# Fitting a nanobody to an HTH domain protein

The surface our nanobody covers belongs to an HTH domain protein, and it has two neighbouring parts. One is a loop presenting serine, aspartate, proline and valine. The other is a set of strands, where a lysine lies among valines and a tryptophan.

Here is the target: MGSPGRKPTVADEDILAVFRQASDPVLTTQEVSNELEIGHRGTFDRLKKLVEMDDLSMKKVGDTGAVWWYPAALRNKYQS

And here is the starting binder: EVQLVESGGGLVQAGGSLRLSCVASGITERIDAAAWYRQPPGNERDWVATILDDLRFYADSVKGRFTVSRDNAKNTLYLQMNSLEPEDTATYYCWDLERLIWGQGTLVTVSS

Predicted starting complex, target first:
């Protein structure tokens, strides 16, 4: 029998809030993980799902790294 | 071995312009993701601008006055700073988001 009523400790909206609150719009996986109660691998998996849902964007950098950003939070900063 | 060297800092009067350069040396790799930060005297390092492929991001305090760009043939990042204000006084650093390295900084002083 599982633990009824157990809730996820980090919702997708909590993750997106990290990007809304950051002064840097482009964050590494580790920078996001530092703000959440999720380890680096779990953070990567959650961020990748948000990219698949078109909420976030990402780019691979170097051999093993990735950077992430939240386009909806940044639209007013792109006015050109 | 990649090294970042900033240059172009100096003393300028308010309303003036400077162009900072950040030269990457030691390899021929391209810089696709990089940023400029600045550290005002006695304060923490603040984000200024980021270049990511064709995307450019700017802090609100510099938007419309600063332009980030790059020249891949020279492995060089630029920060064009126009309409400088005394609050722009800081040591400016470039940050390579791909290789996670900082440059040594170049001092910009804006006098009123």
């Amino acid at each position: 029998m599982g633990s009824p009523g157990r809730k996820p400790t980090v919702a997708d909206e909590d993750i997106l809030a990290v990007f809304r609150q950051a002064s840097d719009p482009v964050l590494t996986t580790q920078e996001v993980s530092n703000e959440l109660e999720i380890g680096h691998r779990g953070t990567f998996d959650r961020l990748k799902k948000l990219v698949e849902m078109d909420d976030l964007s990402m780019k691979k950098v170097g051999d093993t790294g990735a950077v992430w950003w939240y386009p909806a939070a940044l639209r007013n900063k792109y006015q050109s | 071995e990649v090294q970042l060297v900033e240059s172009g800092g100096g003393l300028v009067q308010a309303g003036g312009s400077l162009r900072l350069s950040c030269v990457a040396s030691g390899i021929t790799e391209r810089i696709d993701a990089a940023a400029w930060y600045r550290q005002p005297p006695g304060n923490e390092r603040d984000w200024v601008a980021t270049i990511l492929d064709d995307l450019r991001f700017y802090a609100d305090s510099v938007k419309g006055r600063f332009t980030v760009s790059r020249d891949n043939a020279k492995n060089t990042l630029y920060l064009q700073m126009n309409s400088l204000e005394p609050e722009d006084t800081a040591t400016y650093y470039c940050w390579d988001l791909e290789r996670l390295i900082w440059g040594q900084g170049t001092l910009v002083t804006v006098s009123s």

Residues are numbered sequentially along each chain, with no antibody scheme. At each step we alter the working design, the best one so far, and compare the variant with it. All the structures and outcomes you will meet are computed from predicted interfaces, and none is measured.

## 1. L52E, Y58T and L97I

According to the structural model, L52E and Y58T in CDR2, with L97I in CDR3, greatly decrease binding. Binder L52 rests against target V26, K59 and W69, while the other two positions only graze the surface. The variant cannot be placed reliably, perhaps because glutamate brings charge into a largely oily patch. We stay with the starting design.

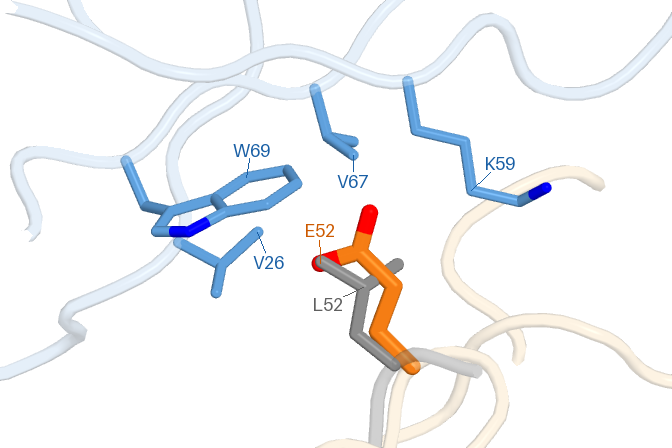
L52E is overlaid on the earlier pose near target V26, K59, V67 and W69, with the old side chain gray, the new one orange and target residues blue. These views use one predicted model apiece and draw its polar contacts as dashes; the description keeps to bonds found in a majority of the models.

## 2. L52V and F57W

Here's what L52V and F57W do to this binder: they raise its predicted affinity. In CDR2, the smaller valine keeps leucine's contacts with target V26, K59 and W69. Tryptophan keeps phenylalanine's contacts with target P25, V26 and L74, and also reaches W69. Its broader ring plausibly covers more nonpolar surface, though either change could be responsible. Both enter the working design.

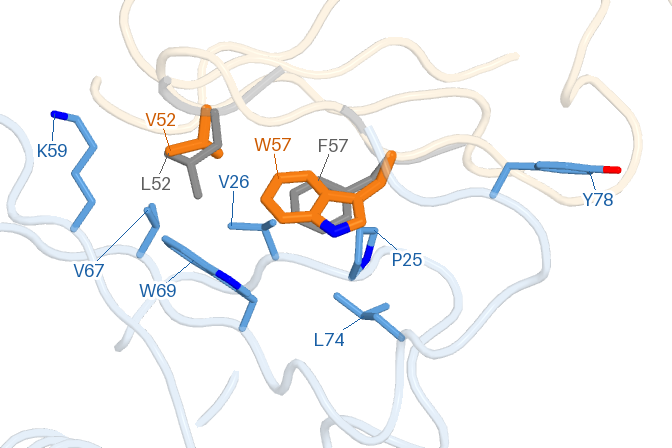
F57W and L52V are shown with target P25, V26, K59, W69 and L74.

## 3. R56H and W57Q

The predicted affinity of the R56H, W57Q variant, set against the working design, comes out far behind. Binder R56 has no lasting contact, but W57 lies across target P25, V26 and W69. With polar glutamine there, no dependable pose emerges, which suggests that the ring matters. We keep neither change.

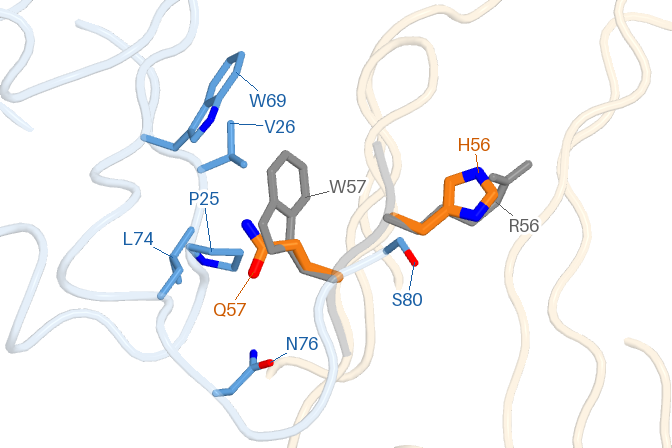
W57Q and R56H are overlaid on the earlier pose near target P25, V26, W69 and L74.

## 4. E98M and L100K

With E98M and L100K in CDR3, the variant is predicted to bind better. Binder E98 touches target V61 and hydrogen-bonds to the backbone of G62; methionine instead settles against V61 and G65. Binder position 100 merely shifts from grazing target T28 to grazing Q30. Elsewhere, binder V52 trades target V26 for V67, and binder Y37 loses its hydrogen bond to target D24. A flexible, nonpolar side chain may suit these strands better than a charged one. We carry both changes forward.

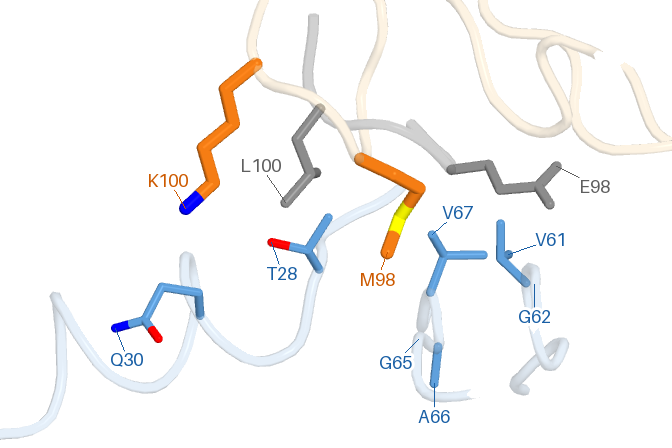
E98M and L100K appear with target T28, Q30, V61, G62 and G65.

## 5. D32F and L97I

Judged against the working design, the modelled hold of the D32F, L97I variant is far looser. Binder D32, in CDR1, sits against target V61, and binder L97 brushes target V26, T28 and V67. Phenylalanine may be too bulky, or isoleucine wrongly shaped, but without a reliable pose we cannot tell. Both are dropped.

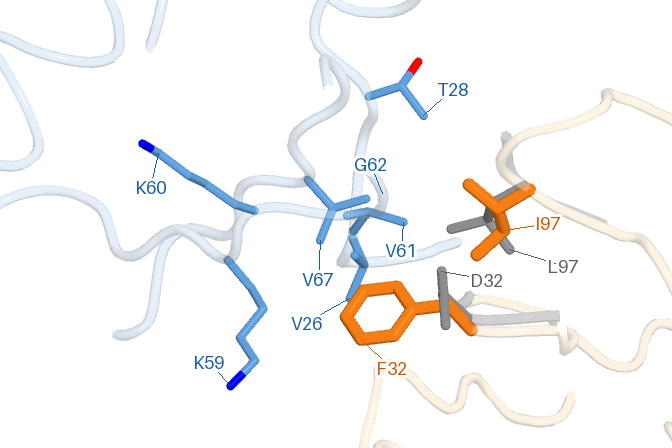
D32F and L97I are overlaid on the earlier pose near target V26, T28, V61 and V67.

## 6. D32N, L55F and L97D

According to the model, D32N, L55F and L97D together sharply decrease binding, and the variant's placement is uncertain. In the working design, D32 meets target V61, while binder L55 meets target W69. Aspartate replacing binder L97 could put a charge beside target V26 and V67, one possible cost among the three changes. We keep none.

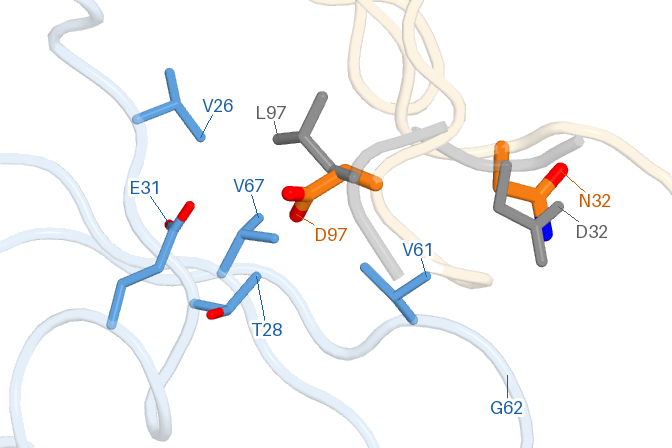
L97D and D32N are overlaid on the earlier pose near target V26, T28, E31, V61 and V67.

## 7. T50V and D53K

Here's what T50V and D53K in CDR2 do: they lower predicted affinity. Binder T50 hydrogen-bonds to target D24 and touches V26; valine, lacking the hydroxyl, touches target P25 instead. Reversing the charge of binder D53 replaces its salt bridge to target K59 with a hydrogen bond to the K60 backbone. Binder W47 and W57 also lose some contact with the target loop. Either broken polar pairing could contribute, and the working design stands.

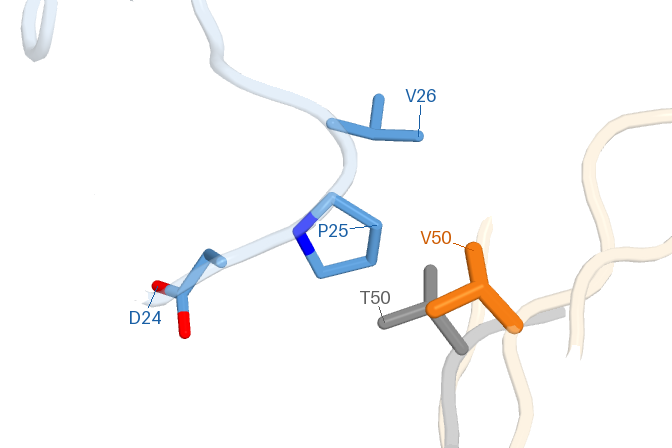
T50V is shown beside target D24, P25 and V26.

## 8. D53Y, L55V and W57Q

The computed affinity of the D53Y, L55V, W57Q variant comes out far behind. These CDR2 changes remove the charge that pairs with target K59, shorten the side chain on target W69, and take the ring off target P25, V26 and W69. No trustworthy pose remains to separate those effects, and all three are discarded.

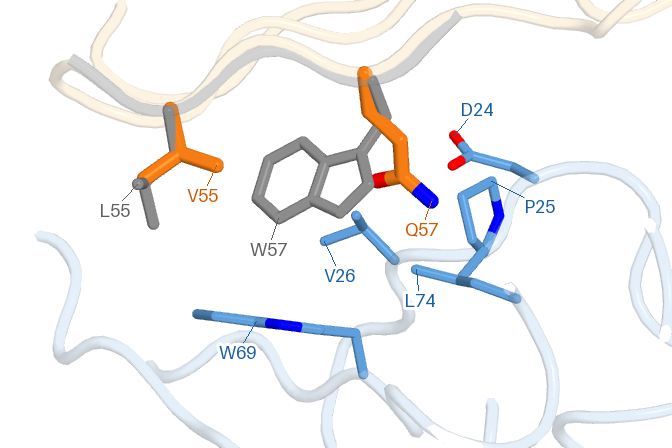
W57Q and L55V are overlaid on the earlier pose near target P25, V26 and W69.

## 9. D32E, A33V and R56T

With D32E and A33V in CDR1 and R56T in CDR2, we get better predicted binding. Binder A33 hardly reaches target V61, whereas valine rests against both V61 and V67, plausibly filling a small nonpolar gap. Glutamate keeps aspartate's contact with target V61, and binder position 56 has no steady partner before or after. All three join the working design, sharing the credit.

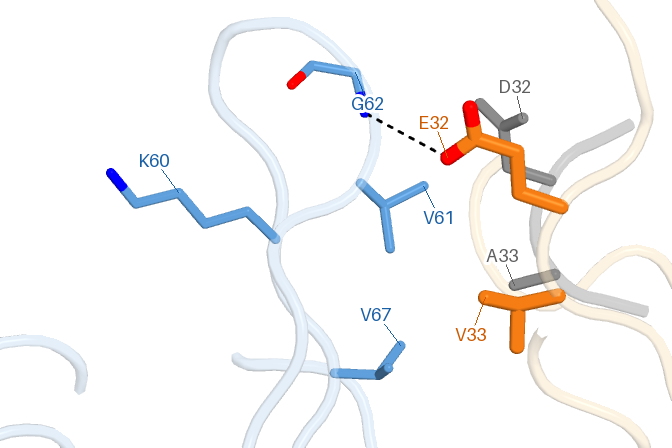
D32E and A33V appear with target K60, V61, G62 and V67.

## 10. M98H and K100L

Against the working design, the M98H, K100L variant's predicted hold is much looser. Binder M98 lies on target V61 and G65, while binder K100 only skims target T28 and E31. Histidine's rigid, more polar ring may fit poorly where methionine can bend, although the variant's structure is too uncertain to show this. Neither change stays.

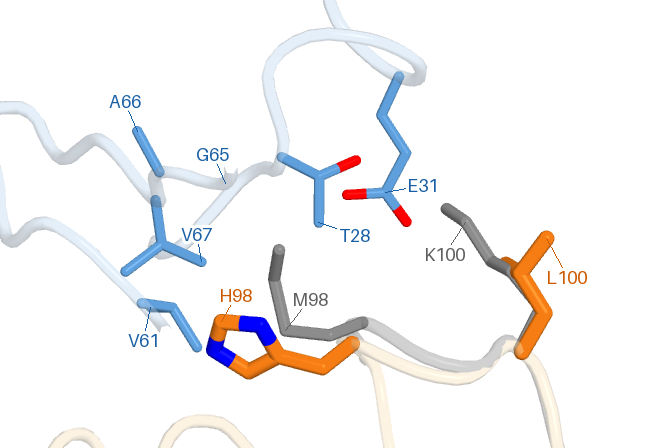
M98H and K100L are overlaid on the earlier pose near target T28, E31, V61 and G65.

## 11. T50S and V52I

In the structural model, T50S and V52I greatly decrease binding. Serine keeps threonine's hydrogen bond to target D24 but, without the methyl group, loses V26. Isoleucine keeps valine's contacts with target V26 and K59 and exchanges V67 for W69. The fit here may be tight, though such modest shifts hardly explain so large a drop. We retain T50 and V52 in the binder.

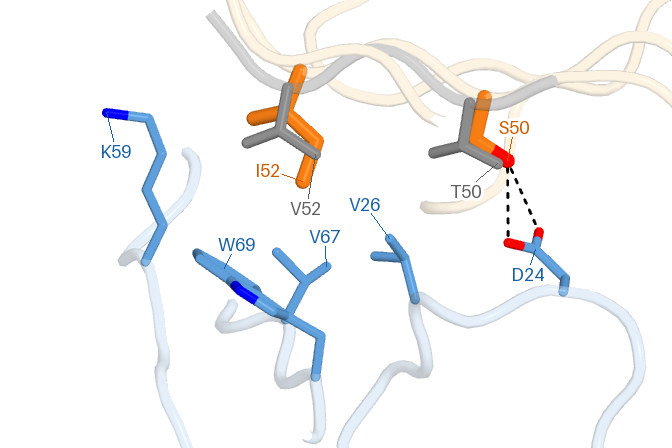
V52I and T50S are shown with target D24, V26, K59, V67 and W69.

## 12. A34M and L55I

Here's what A34M in CDR1 and L55I in CDR2 do: they raise computed affinity. Binder position 34 makes no steady contact either way, and isoleucine only brushes target W69 and R75, where leucine rested on W69. Meanwhile binder E32 moves from target V61 to K59, binder V52 gains target W69, and binder V33 loses target V61. The direct contacts don't explain the gain; perhaps the loops settle differently. Both changes go forward.

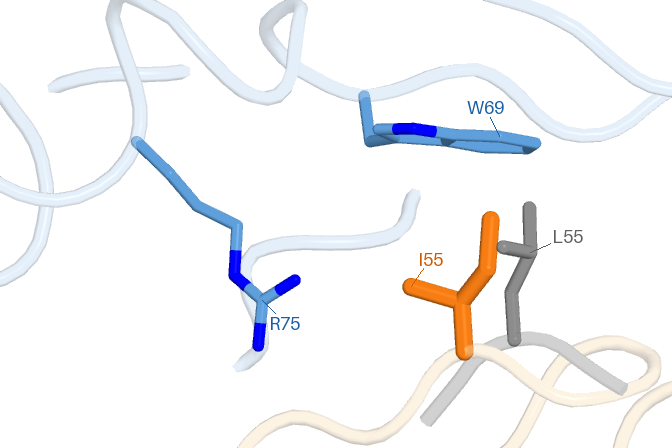
L55I is shown beside target W69 and R75.

## 13. W57M and M98N

The expected affinity of the W57M, M98N variant falls far behind the working design's. Binder W57 covers target P25, V26 and W69, and binder M98 covers target V61 and G65. Losing the ring at one site and adding polarity at the other may weaken both patches. The variant finds no convincing pose, and we set it aside.

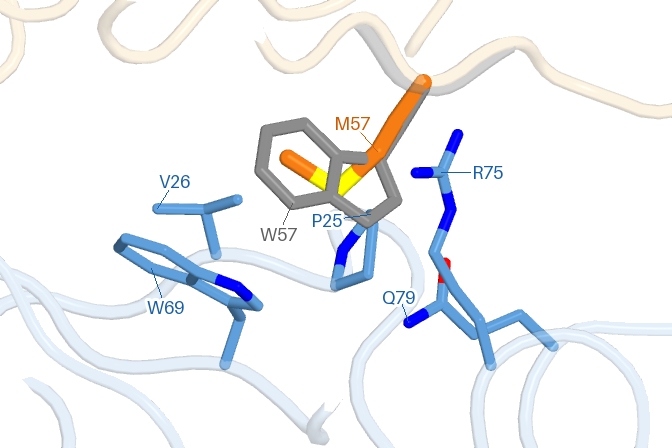
W57M is overlaid on the earlier pose near target P25, V26 and W69.

## 14. E29D and R30G

The E29D, R30G variant is predicted to bind about equally well. Neither CDR1 position holds a contact before or after, which may be why even losing arginine's whole side chain is tolerated. Binder V33 picks up target K59, and binder M98 picks up target V67, without evident benefit. The working design stays as it is.

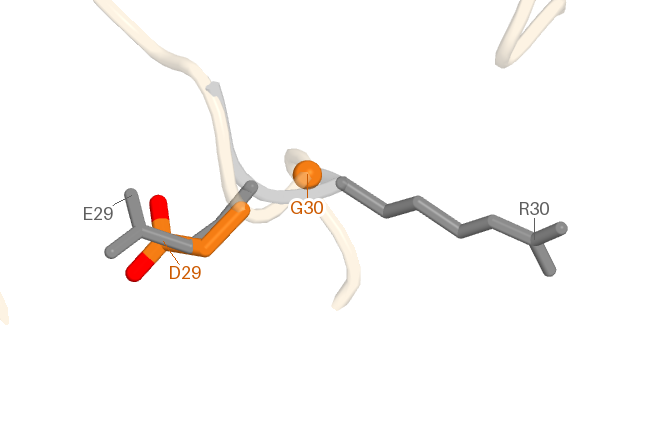
R30G and E29D are shown, with no target residue near enough to draw.

## 15. D53N, W57Y and M98G

With D53N, W57Y and M98G, the modelled hold on the target is far looser. Asparagine lacks the charge that pairs with target K59, tyrosine offers target P25, V26 and W69 a smaller ring, and glycine has no side chain for target V61 and G65. The pose is uncertain, so we cannot say whether tyrosine alone would serve. None is kept.

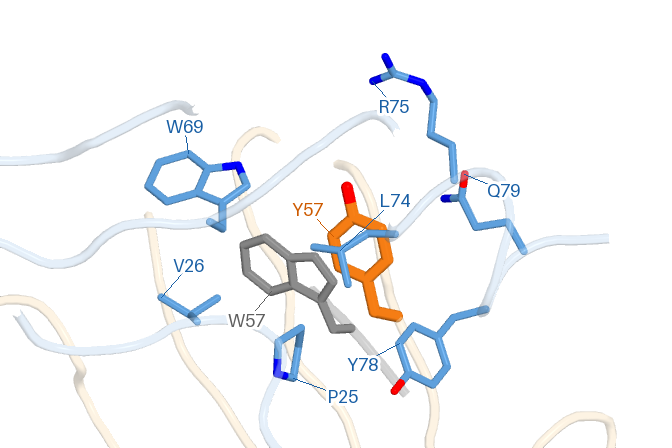
W57Y appears with target P25, V26, W69 and L74.

## 16. T56R and M98E

According to the model, T56R and M98E, both returns to starting residues, strongly decrease binding. Binder position 56 still has no steady partner. Glutamate touches target V61 and regains the hydrogen bond to G62's backbone, but loses G65, while binder V52 loses target V67. Together with step 4, this suggests that nonpolar packing is worth more here than that hydrogen bond. We keep threonine and methionine.

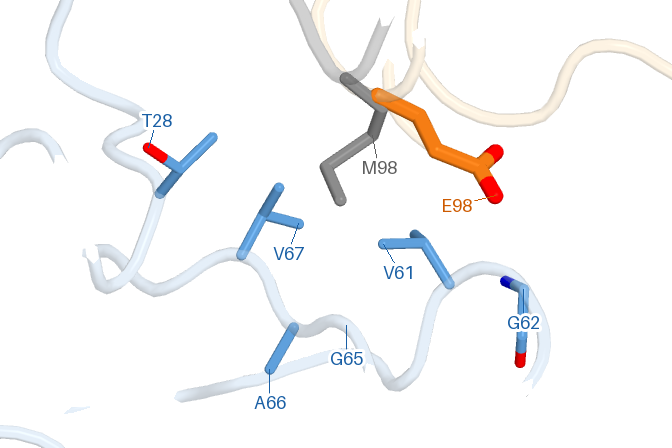
M98E is shown with target V61, G62, G65 and V67.

## 17. A35P, T56V and L97F

Here's what A35P, T56V and L97F do: they lower predicted affinity steeply. Binder A35 grazes target D24, binder T56 has no lasting contact, and binder L97 now rests on target V26. Proline could distort the backbone, or phenylalanine could crowd the interface, but there is no reliable pose to check. We leave all three behind.

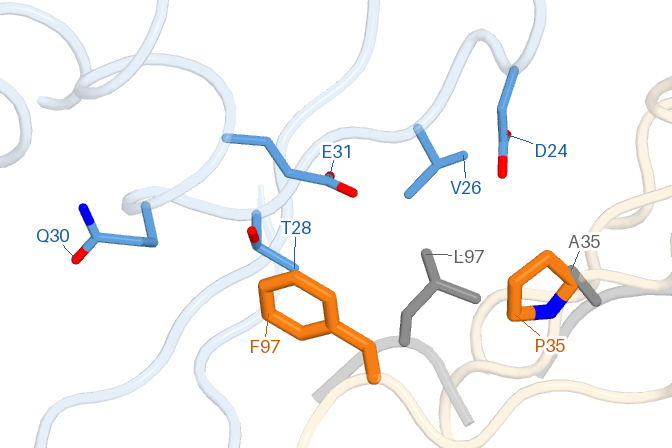
L97F and A35P are overlaid on the earlier pose near target D24, V26 and T28.

## 18. L97K and K100R

The predicted affinity of the L97K, K100R variant comes out behind. Where binder L97 leans on target V26, lysine forms salt bridges with target D24 and E31, hydrogen-bonds to V26's backbone and touches T28. Binder position 100 loses its faint contact with target Q30, and binder E32 and V52 stop resting on target K59 and W69, respectively. The new polar contacts may not repay those losses and the cost of taking lysine out of water. We keep neither change.

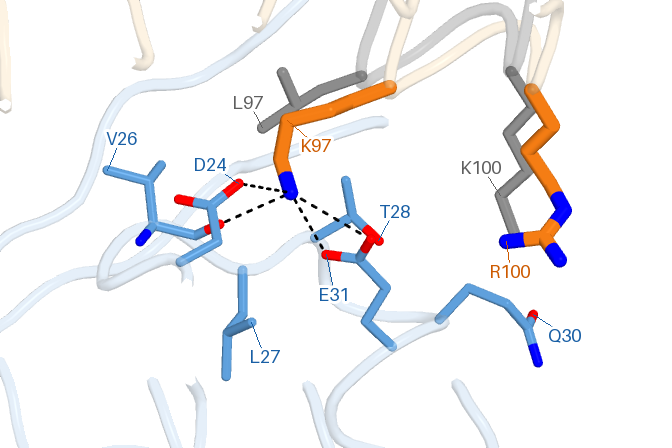
L97K and K100R appear with target D24, V26, T28, Q30 and E31.

## 19. E29D and I31L

The E29D, I31L variant is expected to bind about as well as the working design. Both CDR1 changes preserve their chemistry, and neither position steadily touches the target before or after. Binder V33 gains contact with target K59, to no clear effect. The working design is unchanged.

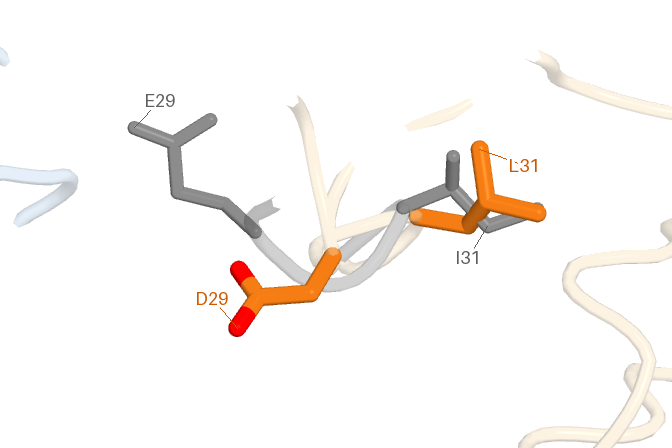
E29D and I31L are shown, with no target residue near enough to draw.

## What this target wants

The best design overall is the one from step 12: EVQLVESGGGLVQAGGSLRLSCVASGITERIEVMAWYRQPPGNERDWVATIVDDITWYADSVKGRFTVSRDNAKNTLYLQMNSLEPEDTATYYCWDLMRKIWGQGTLVTVSS

It carries D32E, A33V, A34M, L52V, L55I, R56T, F57W, E98M and L100K. Its predicted binding is far better than the starting design's, and its interface is modelled with confidence.

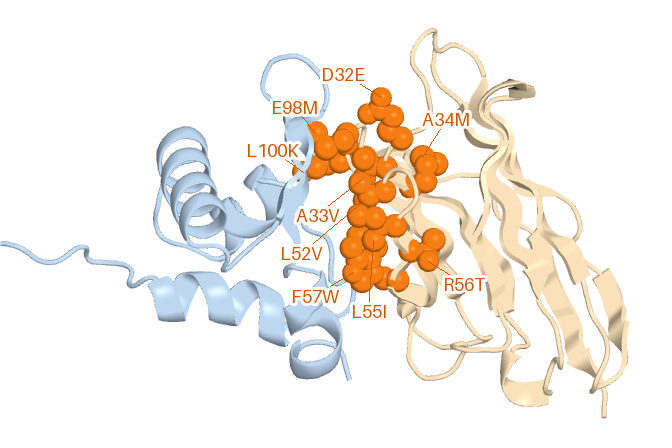
The whole final complex shows the target in pale blue and the binder in pale orange, with side chains that differ from the start as orange spheres.

The predictions favor a closely fitted nonpolar centre. That means a broad aromatic, binder W57, over target P25, V26 and W69, and a compact binder V52 among target V26, K59, V67 and W69. Alongside, binder V33 meets target V67, binder L97 meets target V26, and flexible binder M98 lies on target V61 and G65. Framework W47, never varied, covers target S23, D24 and P25.

Around that centre, they favor matched polar groups. Binder T50 offers a hydroxyl to target D24 while touching V26, and the binder's acidic E32 and D53 form salt bridges with target K59.

Because the changes come in groups, advice on any single position is an inference. Still, the predictions argue against putting charge at binder positions 52, 97 or 98, removing the acid at 53, shrinking W57, or replacing T50, L97 or M98. Binder positions 29 to 31 tolerate the changes tried, but offer no predicted gain.